The target is a DUF3572 family protein from Paracoccaceae, or possibly one domain of it.

Target sequence: MKNPGKPPVYGREAAETLGAQALEWLAGDPERLTGFLGASGLSPRELMTRASDPAILGAILDHLMTSDDLVMAFCDAMGLSYLAPQAARAVLPGGETWHWT

Starting nanobody, numbered sequentially along the chain: QVQLVESGGGLVQAGGSLRLSCAASGSTSNIVYMGWYRQAPGKQRELVAAILSNGYIDYADSVKGRFTLSRDNAKNTVYLQMNSLKPEDTAVYYCNVYKGKSYWGQGTQVTVSS

Predicted starting complex, target first:
Amino acid sequence: MKNPGKPPVYGREAAETLGAQALEWLAGDPERLTGFLGASGLSPRELMTRASDPAILGAILDHLMTSDDLVMAFCDAMGLSYLAPQAARAVLPGGETWHWT
Amino acid sequence: QVQLVESGGGLVQAGGSLRLSCAASGSTSNIVYMGWYRQAPGKQRELVAAILSNGYIDYADSVKGRFTLSRDNAKNTVYLQMNSLKPEDTAVYYCNVYKGKSYWGQGTQVTVSS
């Protein structure tokens, strides 16, 4: 069994790196990449011109986290805690959009 | 790391054709997109054509109908067929591959004389 452990802590640069890794992972499967573009509303040109934009990297992590199967597949492939995408998302643009009670 | 080898540039008269190629090697799994940019003297580098890993291709408006991008997945190579060349197409053409970051070729000069 995986040890749940503490949530990982991400700096901005490490979070951008995780987002870039997520984009690469999506790109390795045409259906996954197409699914992201459809769900996000980004055009292919927008992705090509903004792939390194921290806001786009955040949107990629948001997309992974909309599906338990998707986020778990990504984290398993990368050897990451299942908490890693949300921790990285929090430090990218738009990551503090909610306050929970 | 990704290494890029470009070929196919040169001097051609207006109305002529050239074919550029760019082969990617090294860590080439999960490339997000491959394509070509160009930069004329005194101008900003601009996208010419690129293909996403899902097969979508984008062309600059100025080259639509004249340029065709194709990809050979087995060789990790993209080709840019440039037909009906105009003097305005004169530029250094750069191969570009995105995988985590952008990788750029050395550039190949295309010169179109009138």

Every structure here is a model, and every verdict on binding is a prediction drawn from it, not a measurement.

## Mutant 1: Y98W

Relative to the starting design, our first template, Y98W in CDR3 is predicted to make the nanobody a better binder. Tyr98 rests on the target's loop at Ala51, hydrogen bonding to that backbone and to Ser52. Tryptophan gives up the backbone bond, keeps the rest, and reaches the target's helical Ala20 and Leu23, probably burying more nonpolar surface. Next door, the binder's Lys99 gains a salt bridge to target Glu24. This mutant becomes the template.

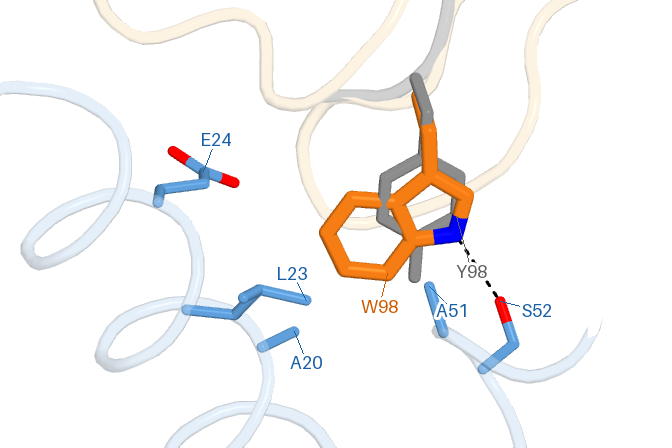
Y98W, with the old side chain in gray, the new one in orange, and target residues Ala20, Leu23, Glu24, Ala51 and Ser52 in blue. In every panel, a dashed line is a polar contact in that particular model; the text counts only contacts that most of the models share.

## Mutant 2: G100L

Consider G100L, also in CDR3, which tends to leave predicted binding alone. Gly100 hydrogen bonds through its backbone to the target's Glu24. Leucine trades that bond for packing against target Ala20, Gln21 and Glu24, while the binder's Val32 slips off Glu24. The gains and losses seem to cancel, and we keep glycine.

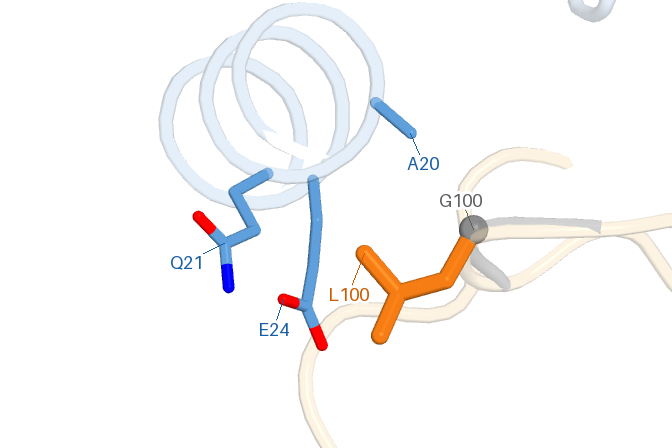
G100L beside the target's Ala20, Gln21 and Glu24.

## Mutant 3: I31K

According to the prediction, the CDR1 mutant I31K binds far worse than the template. Both isoleucine and lysine only graze the target's Ala27, so direct contacts don't explain it. The nanobody does shift on the target, and its Val32 loses touch with target Glu24. Perhaps Ile31 helps shape the loop for its neighbors. It stays.

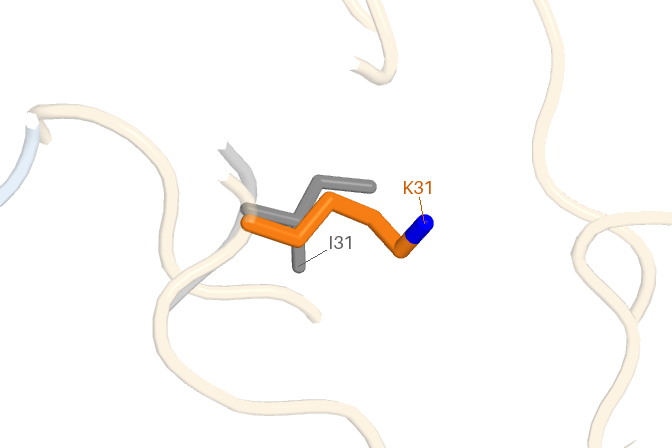
I31K, with no target residue close enough to be drawn.

## Mutant 4: S53W

S53W, in CDR2, is predicted to reduce affinity sharply. Ser53 sits against the target's Ala27 and hydrogen bonds to its backbone. With tryptophan, the model finds no reliable placement for the nanobody, so we have no new contacts to inspect. A spot that suits serine probably has no room for so large a ring. We keep Ser53.

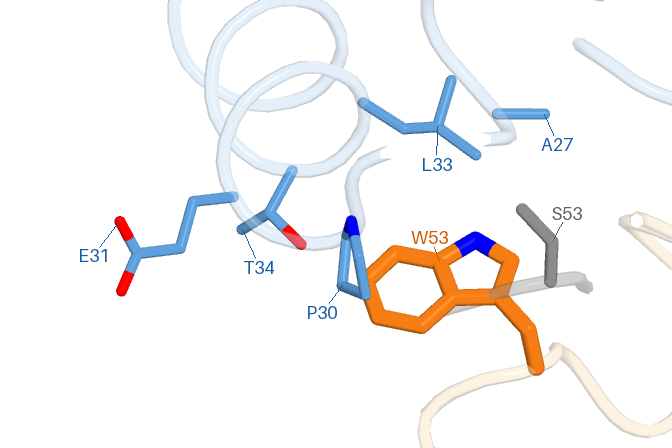
S53W near the target's Ala27, Pro30, Glu31, Leu33 and Thr34.

## Mutant 5: K99H

What we model here is K99H, in CDR3, and it appears to impair binding. Lys99 lies along the target's Glu24 and pairs with its negative charge. Histidine makes only a hydrogen bond to it. Being shorter and mostly uncharged at neutral pH, it is plausibly a weaker partner for glutamate. The template keeps lysine.

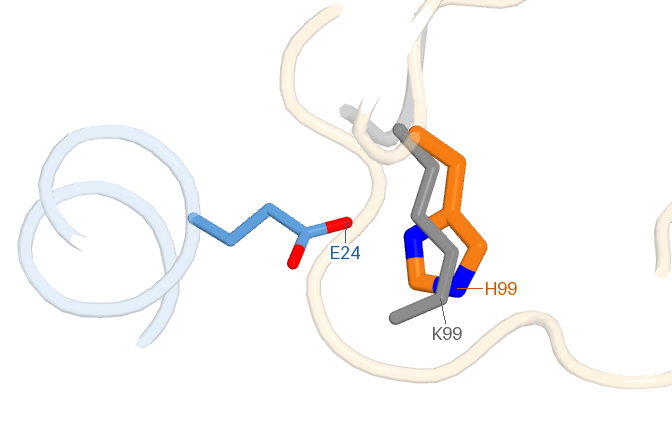
K99H next to the target's Glu24.

## Mutant 6: W98I

Relative to the template, W98I is expected to make a far poorer binder. Trp98 spans the target's Ala20, Leu23 and Ala51 and hydrogen bonds to Ser52. With isoleucine, no dependable binding arrangement emerges. Hydrophobicity alone is apparently not enough, since this branched side chain has neither the ring's reach nor a hydrogen-bonding group. Trp98 remains.

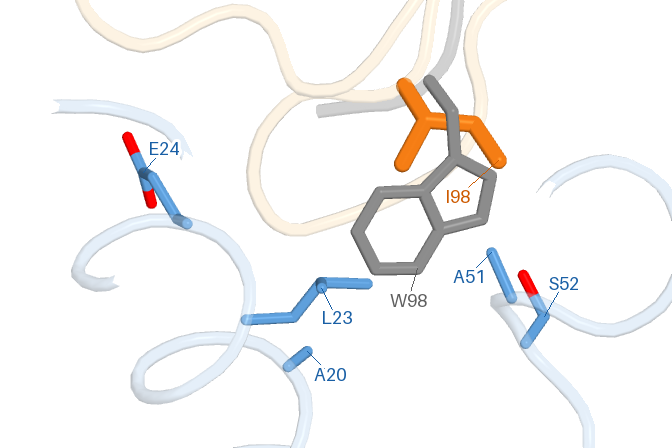
W98I with the target's Ala20, Leu23, Glu24, Ala51 and Ser52.

## Mutant 7: Y33F

Now consider Y33F, in CDR1, which tends to improve binding in the model. Tyr33 leans on the target's Met48 and hydrogen bonds to its backbone. Phenylalanine loses that bond but stays on Met48 and adds target Ala51. A hydroxyl must shed water to enter an interface, and against these nonpolar residues its bond may not repay the cost. Our template is now Y33F/Y98W.

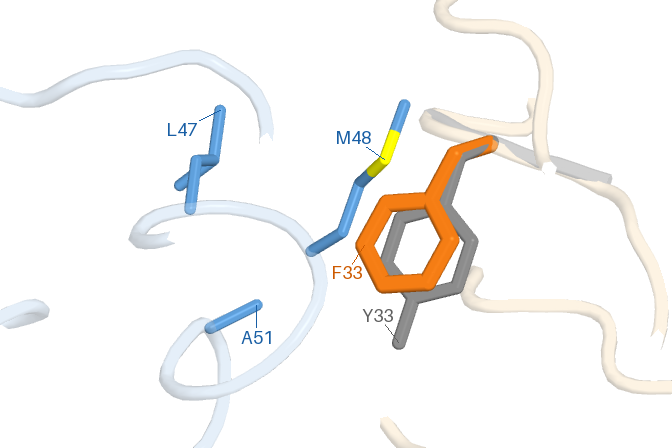
Y33F with the target's Leu47, Met48 and Ala51.

## Mutant 8: V32N

By the prediction, the neighboring V32N mutant binds much worse than the template. Val32 fits against Leu23, Glu24 and Ala27 on a target helix. Asparagine gains a hydrogen bond to the Ala27 backbone but lets go of Leu23.

The effects spread. The binder's Asn30, Phe33 and Ser53 lose their packing on target Glu24, Ala51 and Ala27, respectively. New contacts form, including the binder's Phe33 with target Leu47 and its Leu52 with target Leu33, but they evidently don't compensate. A polar amide seems ill suited to this largely nonpolar patch, so valine stays.

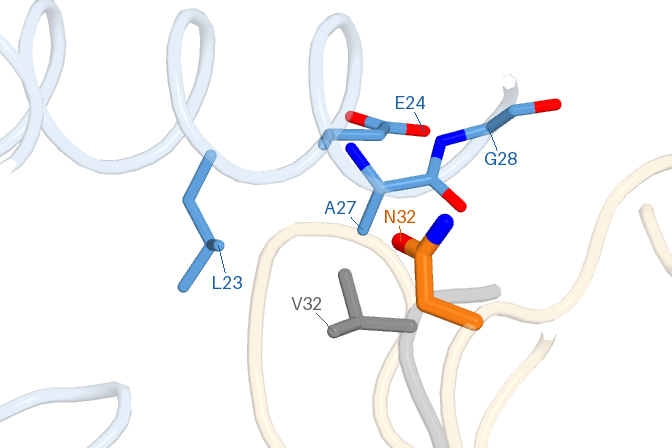
V32N beside the target's Leu23, Glu24, Ala27 and Gly28.

## Mutant 9: I51V

For the modeled complex, I51V in CDR2 is an affinity-neutral change. Isoleucine just brushes the target's Met48, and so does valine. Trimming one carbon from a side chain so little involved seems not to matter, and the template is unchanged.

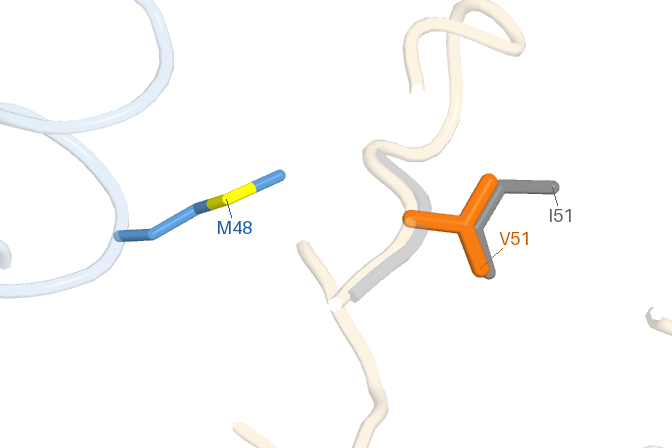
I51V near the target's Met48.

## Mutant 10: L52F

Next we model L52F, one residue along, and it appears to weaken binding. Leucine and phenylalanine both touch the target's Pro44 and Met48, but their surroundings differ. The binder's Asp58 comes off Met48, while its framework residues Tyr37 and Leu47 meet target Met48 and Arg45, respectively. The bulkier ring may be pushing the interface into a less favorable fit. We keep leucine.

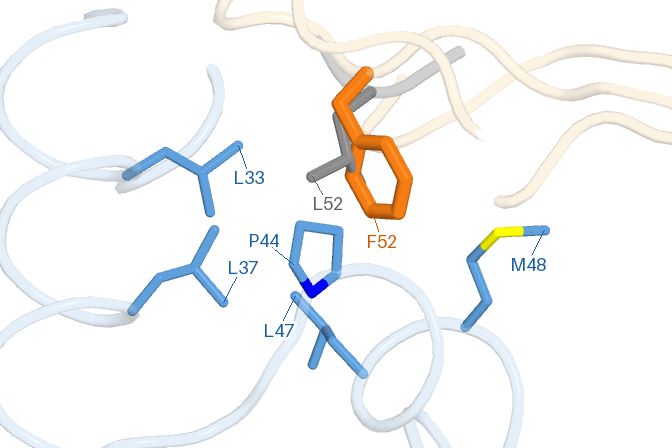
L52F among the target's Leu33, Leu37, Pro44, Leu47 and Met48.

## Mutant 11: N54L

Compared with the template, N54L in CDR2 is predicted to give an equivalent binder. Asn54 lies against the target's Pro30 and Leu33 and hydrogen bonds to Thr34. Leucine keeps the packing without the bond. The binder's Ser53 also loses its hold on target Ala27, and its Val32 leaves target Glu24. Better nonpolar burial might offset these losses, though the contacts don't show that. Asn54 stays.

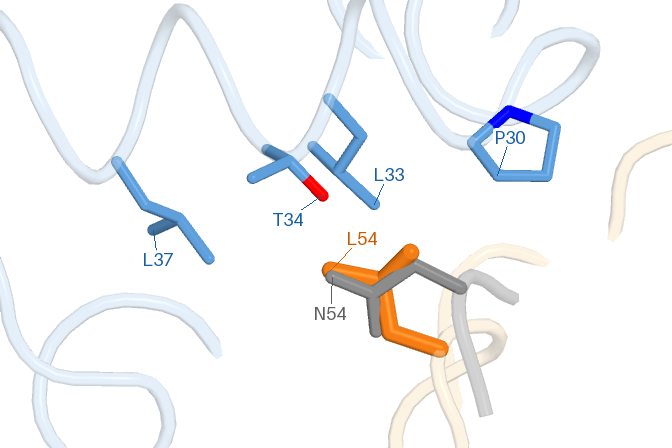
N54L with the target's Pro30, Leu33, Thr34 and Leu37.

## Mutant 12: W98Y

Consider W98Y, a return to the original residue, which leaves predicted binding about where it is. Tyrosine gives up the target's Ala20 and Leu23 but stays on Ala51, hydrogen bonding to Ser52 and to the backbone of both loop residues. The binder's Phe33 loses target Ala51, and its Lys99 loses the salt bridge to Glu24.

Tryptophan's earlier advantage therefore doesn't show with Phe33 present. Perhaps tyrosine's extra bonding to the loop makes up the difference. We carry on with Trp98.

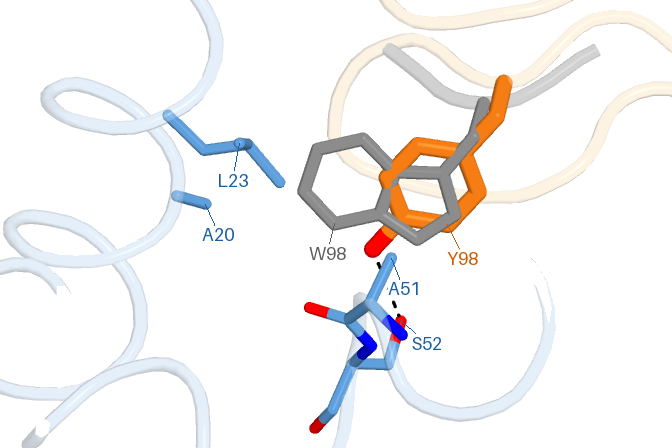
W98Y with the target's Ala20, Leu23, Ala51 and Ser52.

## Mutant 13: W98I

According to the prediction, W98I, now made alongside Phe33, binds far worse than the template. Of tryptophan's contacts with the target's Ala20, Leu23, Ala51 and Ser52, isoleucine retains just a faint touch on Ala51. The binder's Val32 and Gly100 both release target Glu24, and its Phe33 leaves Ala51. Taken with the tyrosine result, this suggests that an aromatic ring with a polar group anchors this side of the interface. Tryptophan stays.

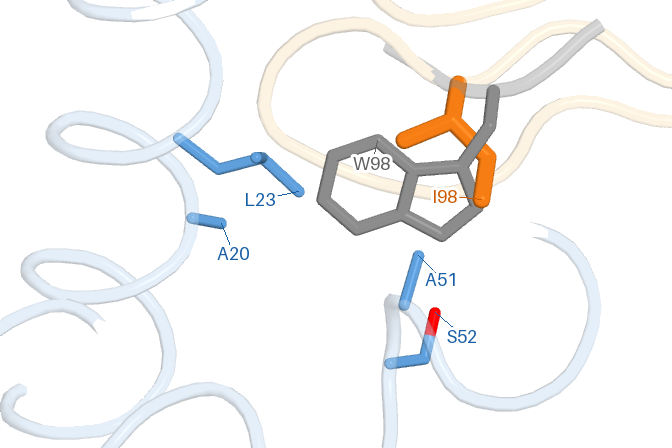
W98I beside the target's Ala20, Leu23, Ala51 and Ser52.

## Mutant 14: Y56N

In the computed complex, Y56N in CDR2 is an affinity-enhancing change. Tyrosine touches the target's Pro44, and asparagine does the same, so the contacts don't account for the gain. Possibly the ring is more bulk than this spot can use, and a smaller polar side chain sits more comfortably. The template becomes Y33F/Y56N/Y98W.

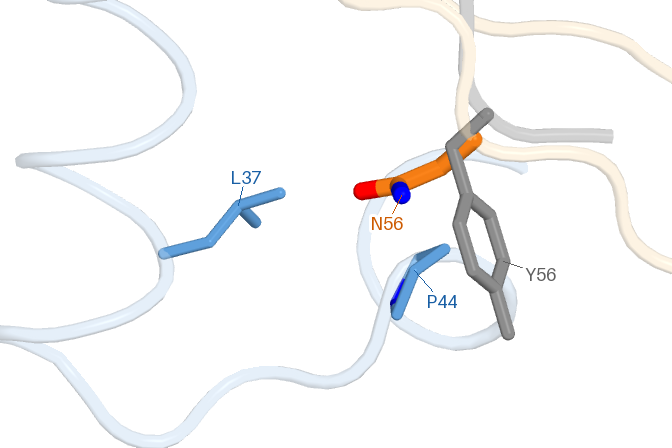
Y56N near the target's Leu37 and Pro44.

## Mutant 15: L52F

Here we model L52F with Asn56 in place, and it appears to impair binding severely. In this template, Leu52 nestles among the target's Pro44, Leu47 and Met48, and phenylalanine loses the Leu47 contact. The binder's Phe33 comes off target Ala51 and its Asp58 off Met48, while its own Leu47 meets target Arg45 and Met48. In both backgrounds, then, the ring seems to unsettle the packing around Met48. Leucine remains.

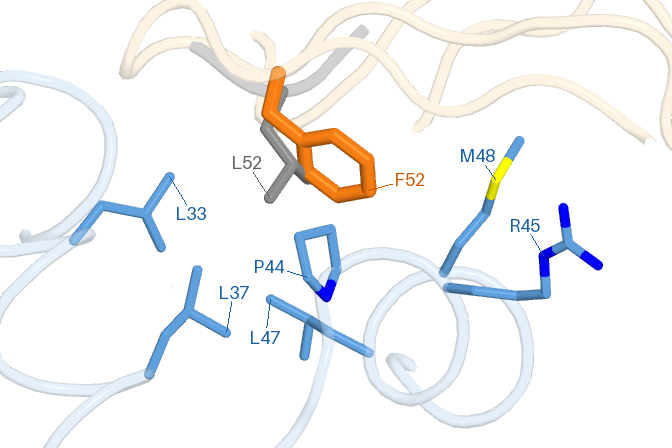
L52F with the target's Leu33, Leu37, Pro44, Arg45, Leu47 and Met48.

## Mutant 16: N30K

Relative to the template, N30K in CDR1 should bind about equally well, the model says. Asn30 touches the target's Glu24 and Gly28. Lysine keeps only Glu24 and forms no salt bridge with it, while the binder's Lys99 loses both its packing and its salt bridge there. Elsewhere, the binder's Leu52 leaves target Leu47, and the binder's Leu47 reaches target Met48. Extra positive charge near Glu24 seems to buy nothing, so we keep Asn30.

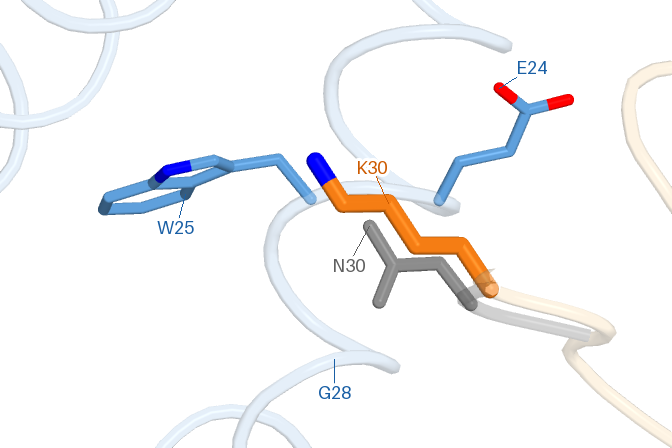
N30K beside the target's Glu24, Trp25 and Gly28.

## Mutant 17: N56Q

Consider N56Q, which tends to make no difference to predicted binding. Glutamine touches the target's Pro44 just as asparagine does. Again the binder's Leu52 leaves target Leu47, and its own Leu47 gains target Met48. Either amide seems acceptable here, and the template keeps Asn56.

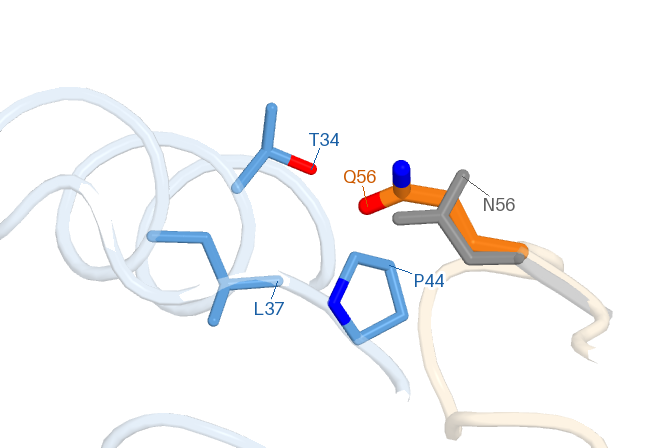
N56Q with the target's Thr34, Leu37 and Pro44.

## What this target wants

The best design is Y33F/Y56N/Y98W, predicted to bind far better than the starting nanobody, with a confidently modeled interface.

Its sequence: QVQLVESGGGLVQAGGSLRLSCAASGSTSNIVFMGWYRQAPGKQRELVAAILSNGNIDYADSVKGRFTLSRDNAKNTVYLQMNSLKPEDTAVYYCNVWKGKSYWGQGTQVTVSS

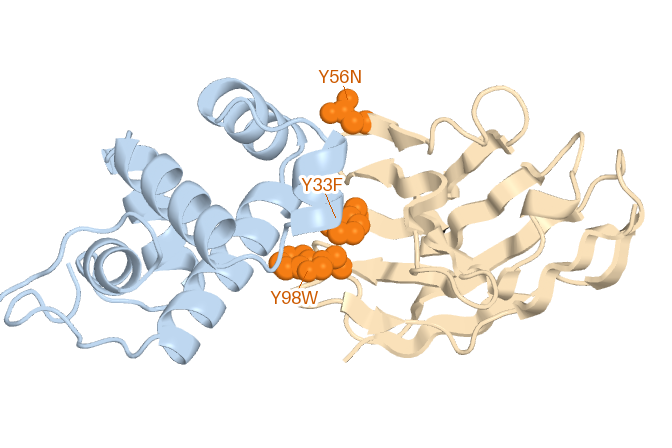
The final complex, with the target in pale blue, the binder in pale orange, and the side chains that differ from the start as orange spheres.

The predictions favor a nonpolar core of well-matched shapes. At binder position 98, that means an aromatic ring able to hydrogen bond to the target's Ser52. Tryptophan also covers target Ala20 and Leu23, though tyrosine does about as well once Phe33 is present. The binder's Val32 suits target Leu23 and Ala27, its Phe33 suits Met48 and Ala51, and its Leu52 suits Pro44, Leu47 and Met48.

Around that core, they favor a small serine at binder position 53, against target Ala27, and an amide over tyrosine at 56, beside target Pro44. Lysine is preferred to histidine at 99, facing target Glu24, although other mutants lose that salt bridge without a clear penalty. The binder's Asp58 and Tyr59 hold the target's Arg45 by a salt bridge and a backbone hydrogen bond, and its Lys64 brings a like charge close by, but none of these is tested. Binder positions 30, 51, 54 and 100 tolerate the changes tried.

The predictions argue against bulky rings at binder positions 52 and 53, a polar amide at 32, isoleucine at 98, and lysine in place of Ile31, even though that residue hardly meets the target.